# Mutational analysis of a minibinder against a Nocardia SRPBCC family protein

The target is an SRPBCC family protein from Nocardia.

Target sequence: MGSASVTIANGCRRMRWVRRTSGGLPAAQGEVWALVSDLARYGEWLPWHDRWLRELPKPLLPGRCAVQQVTVFGSIHTIEWTITELAPPSDLRLATLGQHGLLLSFTTQVRPIDDGRSAVTLEVQLDGPMLNRVGTFAIESVVADEFEKALSQLDKLVSGSC

Starting binder sequence: MAIKPLIKEAKEVLEKIKKSDDPDDRDIIAMTIIVHRSAYNRLAAKNPPTEEEVKEFEEVIKELYEEWKKRQ

Here is the predicted structure of the unmutated complex.
Amino acid sequence: MGSASVTIANGCRRMRWVRRTSGGLPAAQGEVWALVSDLARYGEWLPWHDRWLRELPKPLLPGRCAVQQVTVFGSIHTIEWTITELAPPSDLRLATLGQHGLLLSFTTQVRPIDDGRSAVTLEVQLDGPMLNRVGTFAIESVVADEFEKALSQLDKLVSGSC
Amino acid sequence: MAIKPLIKEAKEVLEKIKKSDDPDDRDIIAMTIIVHRSAYNRLAAKNPPTEEEVKEFEEVIKELYEEWKKRQ
């Protein structure tokens, strides 16, 4: 469910929008974490992911960068990510750092439900003046659909791997 | 159902565009058209819109496109 808030920064109105979606998977936390934290595997479950444009960092560490090509809103875009949080086996956050007035983060969290099941939470955060101009309902509709598809693909991957 | 809120938002954006003097208006209009068409296609696939909703949505998009052309 998405939410929006408005703040004032440098005399300009900015809007922060957050969408978070959770789903249960029939796999243990470590198994799910190994899948969702492997950036090279994004193409298997993130429907907006096209490819990585540069070699992925080895090892993954906070502060290191990755460049992603995505298709969203019917168009190809390039995102320059910095890893801003990596806490195995539970939290990975990618964020753009102050580029072009738009701040974007993508967070994947894995939490155990019980011995054989885990909850995955996908979160996107957008912060910038453009959101007020374009409209968050339309953005929400697209992102919600993409996140539902992503969780469905993860379910298939962990169910098929048994 | 879900199409009406999308149409309402597109109309609100259109009204703001008509009153804006922001130098980025052309890019914002283009992005608005793209994003709302993408949302429309996804929502319509799930819940087919009425003929009136289709017509209303396309009219708002047409007006946005006319505003985009004005900012050549």

All structures and binding effects described here are computed estimates that only experiments could confirm.

Step 1. R42V replaces an arginine on the binder's second helix that rests against target V142, forms salt bridges with D145 and E146, and lies near the like charge of K149. The variant is predicted to outperform the starting design and becomes the best design so far. The valine packs against target D145, while binder K46 gains a salt bridge to target E148 and binder V13 loses its packing against target R133. A compact, neutral side chain may suit this patch of mixed charges better than a long cation does.

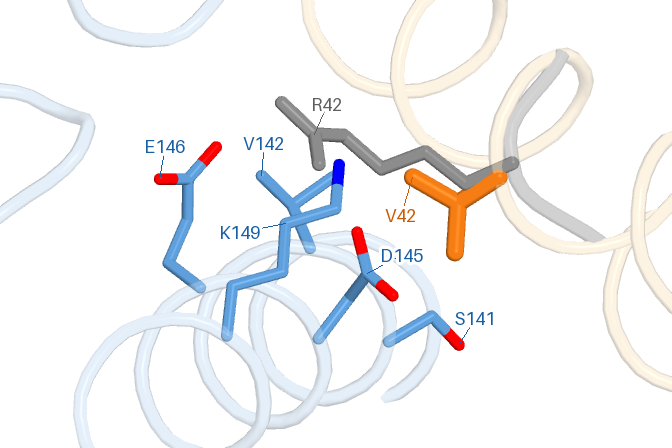
R42V with target S141, V142, D145, E146 and K149, showing the old side chain in gray, the new one in orange and the target residues in blue. The close-ups each come from a single predicted structure, whose polar contacts are dashed; the text counts only contacts that most of the models share.

Step 2. E9Q+A39S alters both helices. Binder E9, on the first, lies against target G135 and F137 and hydrogen-bonds to the backbone of T136, F137 and A138; binder A39, on the second, sits against target A138. The pair appears to hurt predicted binding badly and is dropped. Q9 loses the bond to T136, S39 adds one to target S141, and binder K46 loses its bridge to E148. Glutamine may match this stretch of backbone less well than a carboxylate, although the two mutations cannot be separated here.

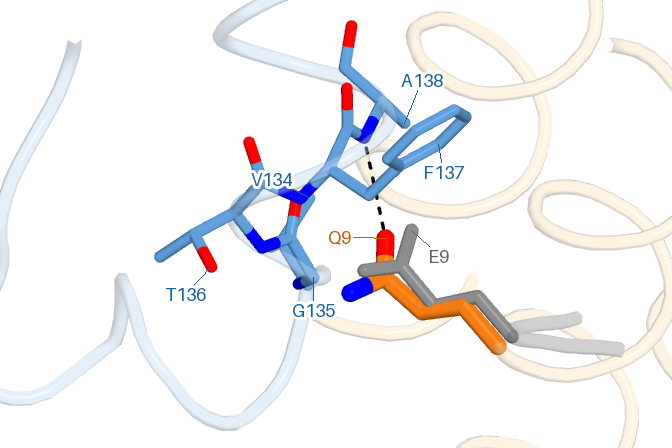
E9Q beside target residues V134 through A138.

Step 3. E9I puts a branched hydrocarbon in place of the same backbone-binding glutamate. The model suggests that this leaves affinity far lower than before, so E9 stays. The variant cannot be placed reliably on the target. Isoleucine has no side-chain hydrogen bonds to offer, which is the likely cause.

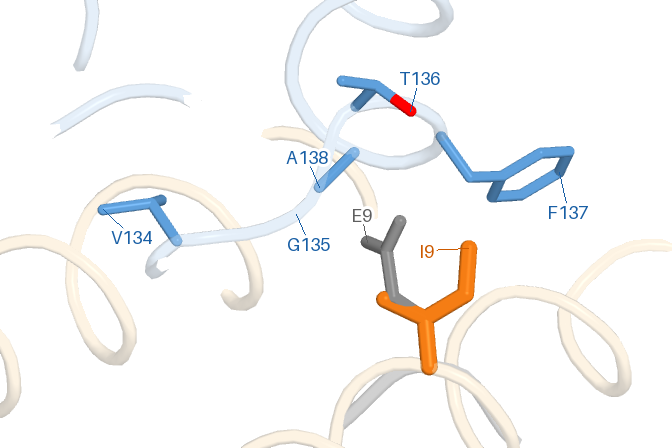
E9I laid onto the earlier design's pose, with target V134 through A138.

Step 4. T32I+A39W changes two residues on the binder's second helix: T32, which grazes target R133 and V134, and A39, which meets target A138. The change greatly decreases predicted affinity and is set aside. No dependable binding geometry emerges. Tryptophan may be too large for the space alanine occupies, but T32I could also contribute.

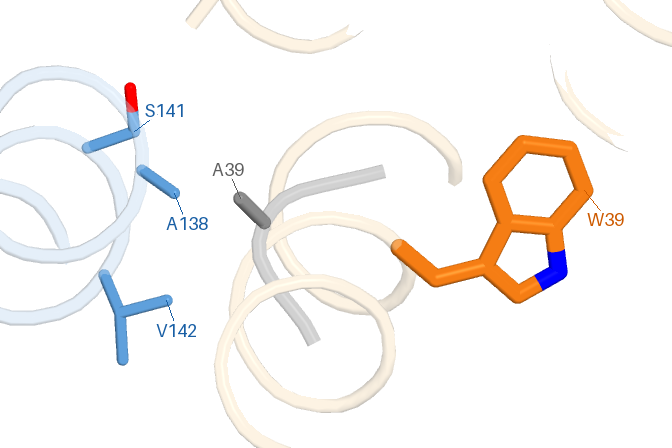
A39W superimposed on the earlier design's pose, with target A138, S141 and V142.

Step 5. E9Y+V35M replaces the glutamate that binds the target backbone, together with second-helix V35, which nestles among target F73, V134, A138 and I139. The binder is expected to end up binding much worse, and neither mutation is kept. Its position on the target is uncertain. Losing the carboxylate could be sufficient, as step 3 suggests, so the effect of methionine remains unknown.

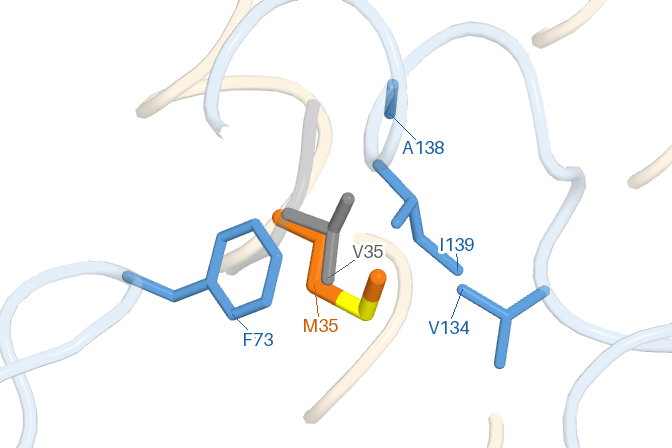
V35M among target F73, V134, A138 and I139.

Step 6. V13F+A39Y introduces aromatic rings at binder V13, a first-helix residue in marginal contact with target R133 and V134, and at binder A39, opposite target A138. With both in place, the binder is predicted to fall far below the best design so far, which is retained. The modelled complex is too uncertain to read contacts from, though crowding at position 39 is again plausible.

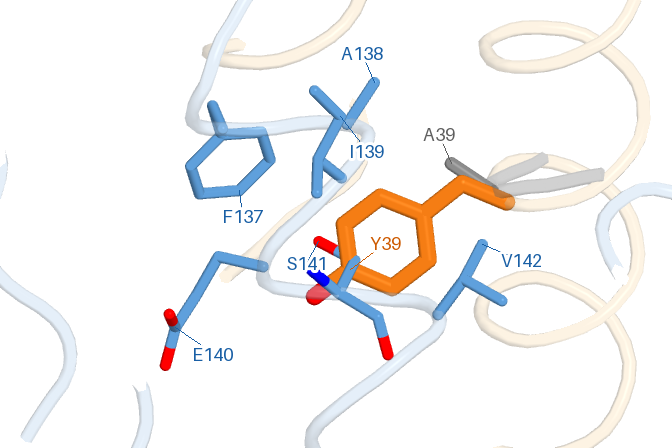
A39Y laid onto the earlier design's pose, with target F137 through V142.

Step 7. A39M alone lengthens the binder side chain facing target A138. In the prediction it underperforms the best design so far by a wide margin, and alanine stays. No trustworthy placement is found. Since even flexible methionine is poorly tolerated, the helix probably approaches the target too closely here to admit a large residue.

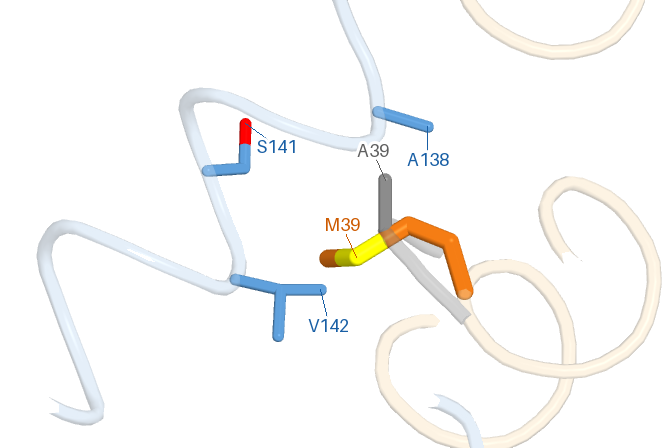
A39M with target A138, S141 and V142.

Step 8. V13L+I17F enlarges two residues on the binder's first helix. V13 only brushes target R133 and V134, and I17 has no lasting target contact. The pair seems to help predicted binding, and both mutations are carried forward. L13 now packs against R133, F17 lightly touches it, and binder T32 gains a hydrogen bond to its backbone. The added reach may give the long arginine side chain more nonpolar surface to lie against.

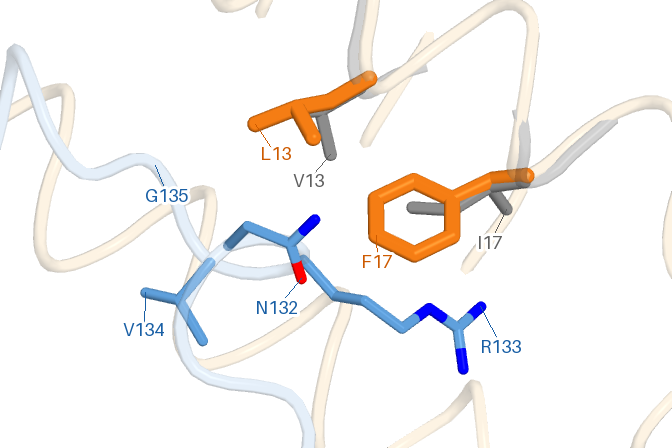
V13L+I17F beside target N132, R133, V134 and G135.

Step 9. F17L+V42E changes binder F17, at the fringe of target R133, and binder V42, which rests on target D145. The model puts affinity far lower than before, so the pair is discarded. L17 keeps a faint contact with R133, whereas E42 brings a negative charge close to target D145 and E146. Binder L13 gains packing on target V134, and binder K46 loses its bridge to E148. Repulsion between the carboxylates is the most plausible explanation.

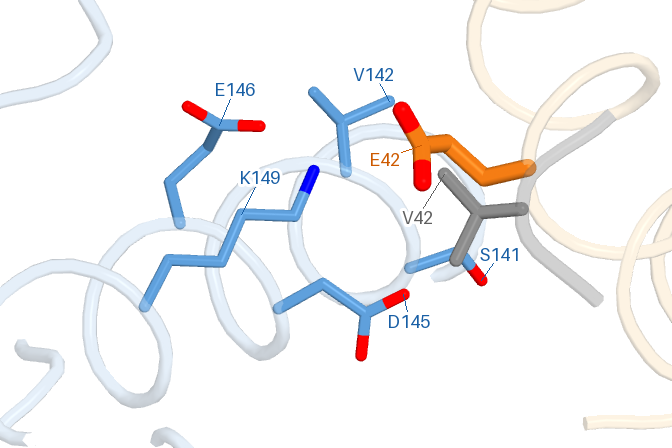
V42E with target S141, V142, D145, E146 and K149.

Step 10. F17A removes the binder ring that skims target R133. The change leaves predicted affinity essentially unaltered, and F17 is retained. Alanine makes no persistent contact with the target. The ring therefore seems dispensable, which points to V13L as the main source of the gain in step 8.

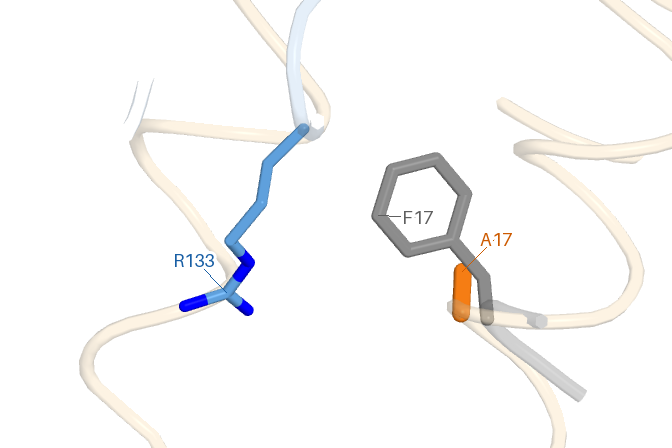
F17A with target R133.

Step 11. F17L+N41R again replaces the ring near target R133, along with binder N41, a second-helix residue without a stable target contact. The binder is predicted to bind about as well as before, and neither mutation is adopted. L17 just reaches R133, and R41 finds no regular partner. The apparent tolerance of F17L strengthens the inference that V42E caused the loss in step 9.

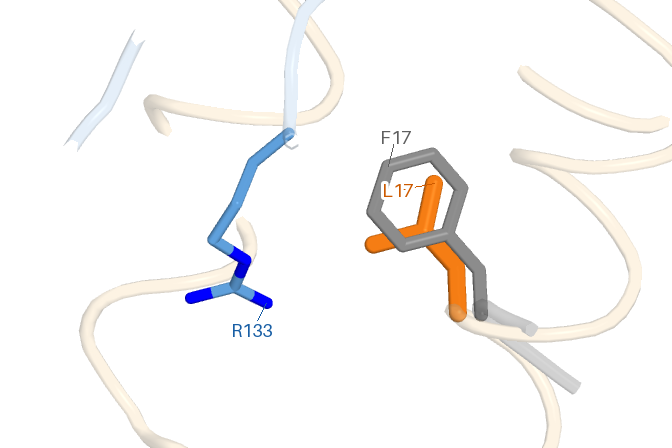
F17L with target R133.

Step 12. V42Y exchanges the binder valine against target D145 for a large, polar aromatic residue. With tyrosine in place, the binder is computed to underperform the best design so far, so V42 remains. Y42 packs against target V142 and hydrogen-bonds to E146, while binder T32 gains packing on target V134. These added contacts do not explain the loss. Taken with arginine and glutamate, the result suggests that this position prefers a small, uncharged residue.

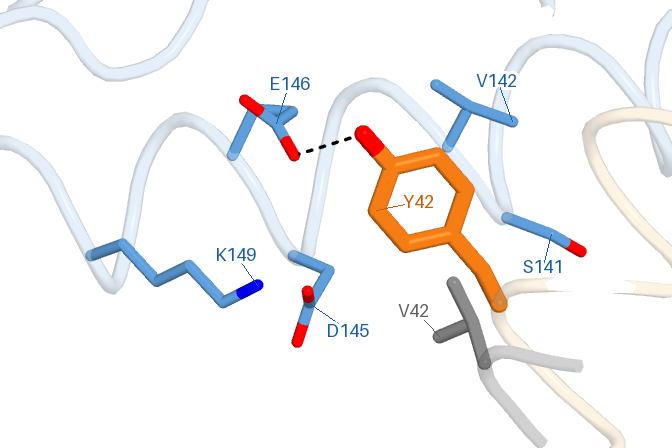
V42Y with target S141, V142, D145, E146 and K149.

Step 13. M31L+I34G alters the binder's second helix, where M31 contacts target V134 and I34 contacts target F73. The variant is predicted to outperform the best design so far and takes its place. L31 packs against both F73 and V134, while G34 only grazes target F73 and G74. Binder L13 and T32 gain packing on V134, and binder L43 on target F137, although binder K46 loses its bridge to D145. Leucine may take over the F73 contact while glycine lets the helix settle closer, but neither mutation is tested alone.

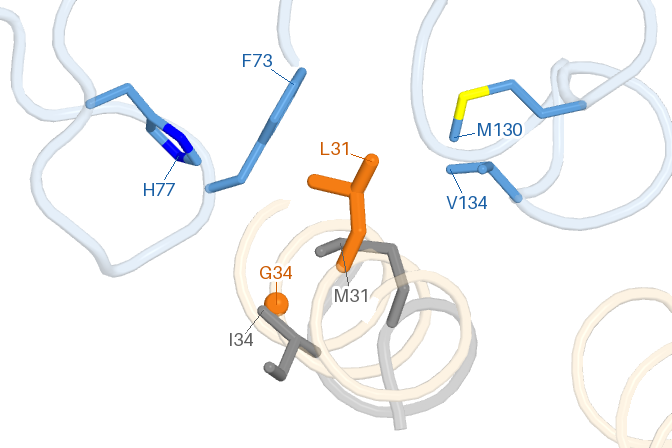
M31L+I34G with target F73, H77, M130 and V134.

Step 14. A39Y+L43Y places tyrosines at binder A39, against target A138, and at binder L43, one helical turn along and against target F137 and S141. The pair appears to hurt modelled binding severely and is not kept. The binder's placement is unresolved. The result fits a shortage of room at position 39 and says little about L43Y itself.

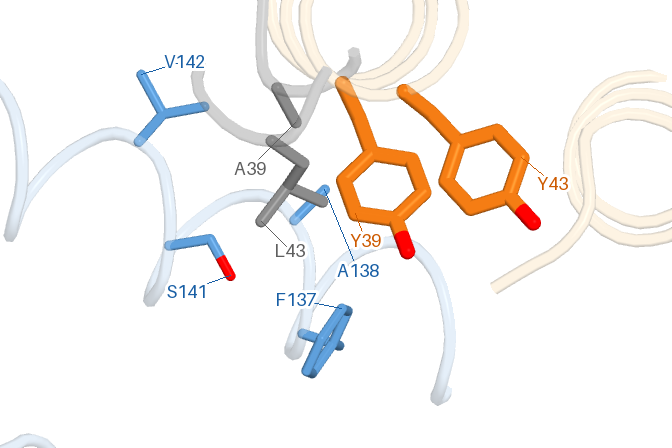
A39Y+L43Y with target F137, A138, S141 and V142.

Step 15. V35L+S38F enlarges binder V35, seated among target F73, V134, A138 and I139, and binder S38, which at this stage hydrogen-bonds to the backbone of target G74. The model suggests much lower affinity than before, and both mutations are dropped. L35 keeps the same partners, F38 trades the hydrogen bond for packing on target F73 and V142, and binder T32 loses its packing on V134. The lost bond, or extra bulk at either position, could be responsible.

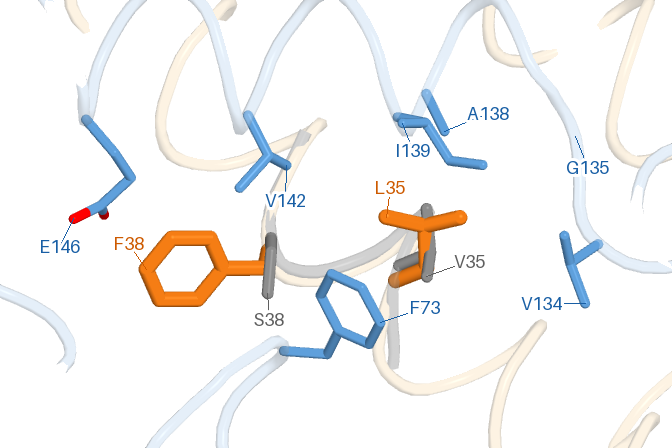
V35L+S38F with target residues including F73, V134, A138, I139 and V142.

Step 16. L31F+A39W puts aromatic rings at binder L31, which spans target F73 and V134, and at binder A39, beside target A138. The change sharply decreases predicted affinity, leaving the best design so far in place. No reliable bound arrangement is obtained. Bulk at position 39 is again the likely obstacle, so L31F cannot be judged separately.

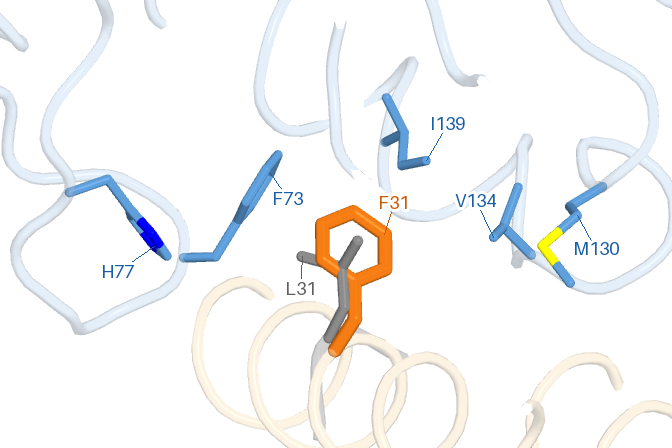
L31F with target F73, H77, M130, V134 and I139.

The best design overall comes from step 13 and carries V13L+I17F+M31L+I34G+R42V. It is predicted to bind far better than the starting design, and its interface is modelled with confidence.

Final binder sequence: MAIKPLIKEAKELLEKFKKSDDPDDRDIIALTIGVHRSAYNVLAAKNPPTEEEVKEFEEVIKELYEEWKKRQ

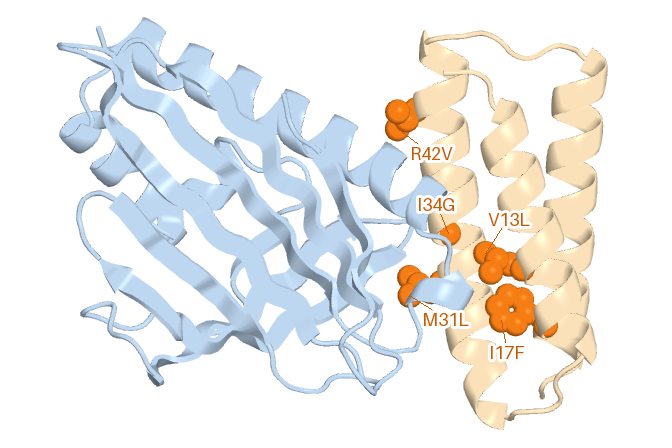
The whole final complex, with the target in pale blue, the binder in pale orange and the side chains that differ from the start as orange spheres.

The predictions favor a binder whose two contacting helices fit closely around target R133 to S141 and neighboring F73. On the first helix, they favor glutamate at position 9 to bind the backbone of target T136 to A138, and leucine at 13 to cover R133 and V134. Position 17 is permissive, although F17 lies against R133 in the final model. Binder P5, L6, D25, I28 and H36 also contact the target, D25 through a salt bridge to R133, but their preferences are untested.

On the second helix, the favored residues are modest in size: leucine at 31 paired with glycine at 34 near target F73, valine at 35 in the hydrophobic patch, alanine at 39 against target A138, and valine at 42 beside target D145. Binder T32 and S38 supply hydrogen bonds to the target backbone, and L43 covers target F137 and S141, though these three, like V35, are varied only alongside other mutations. The predictions argue most clearly against removing the carboxylate at 9, adding bulk at 39, and placing a large or charged residue, especially an acidic one, at 42.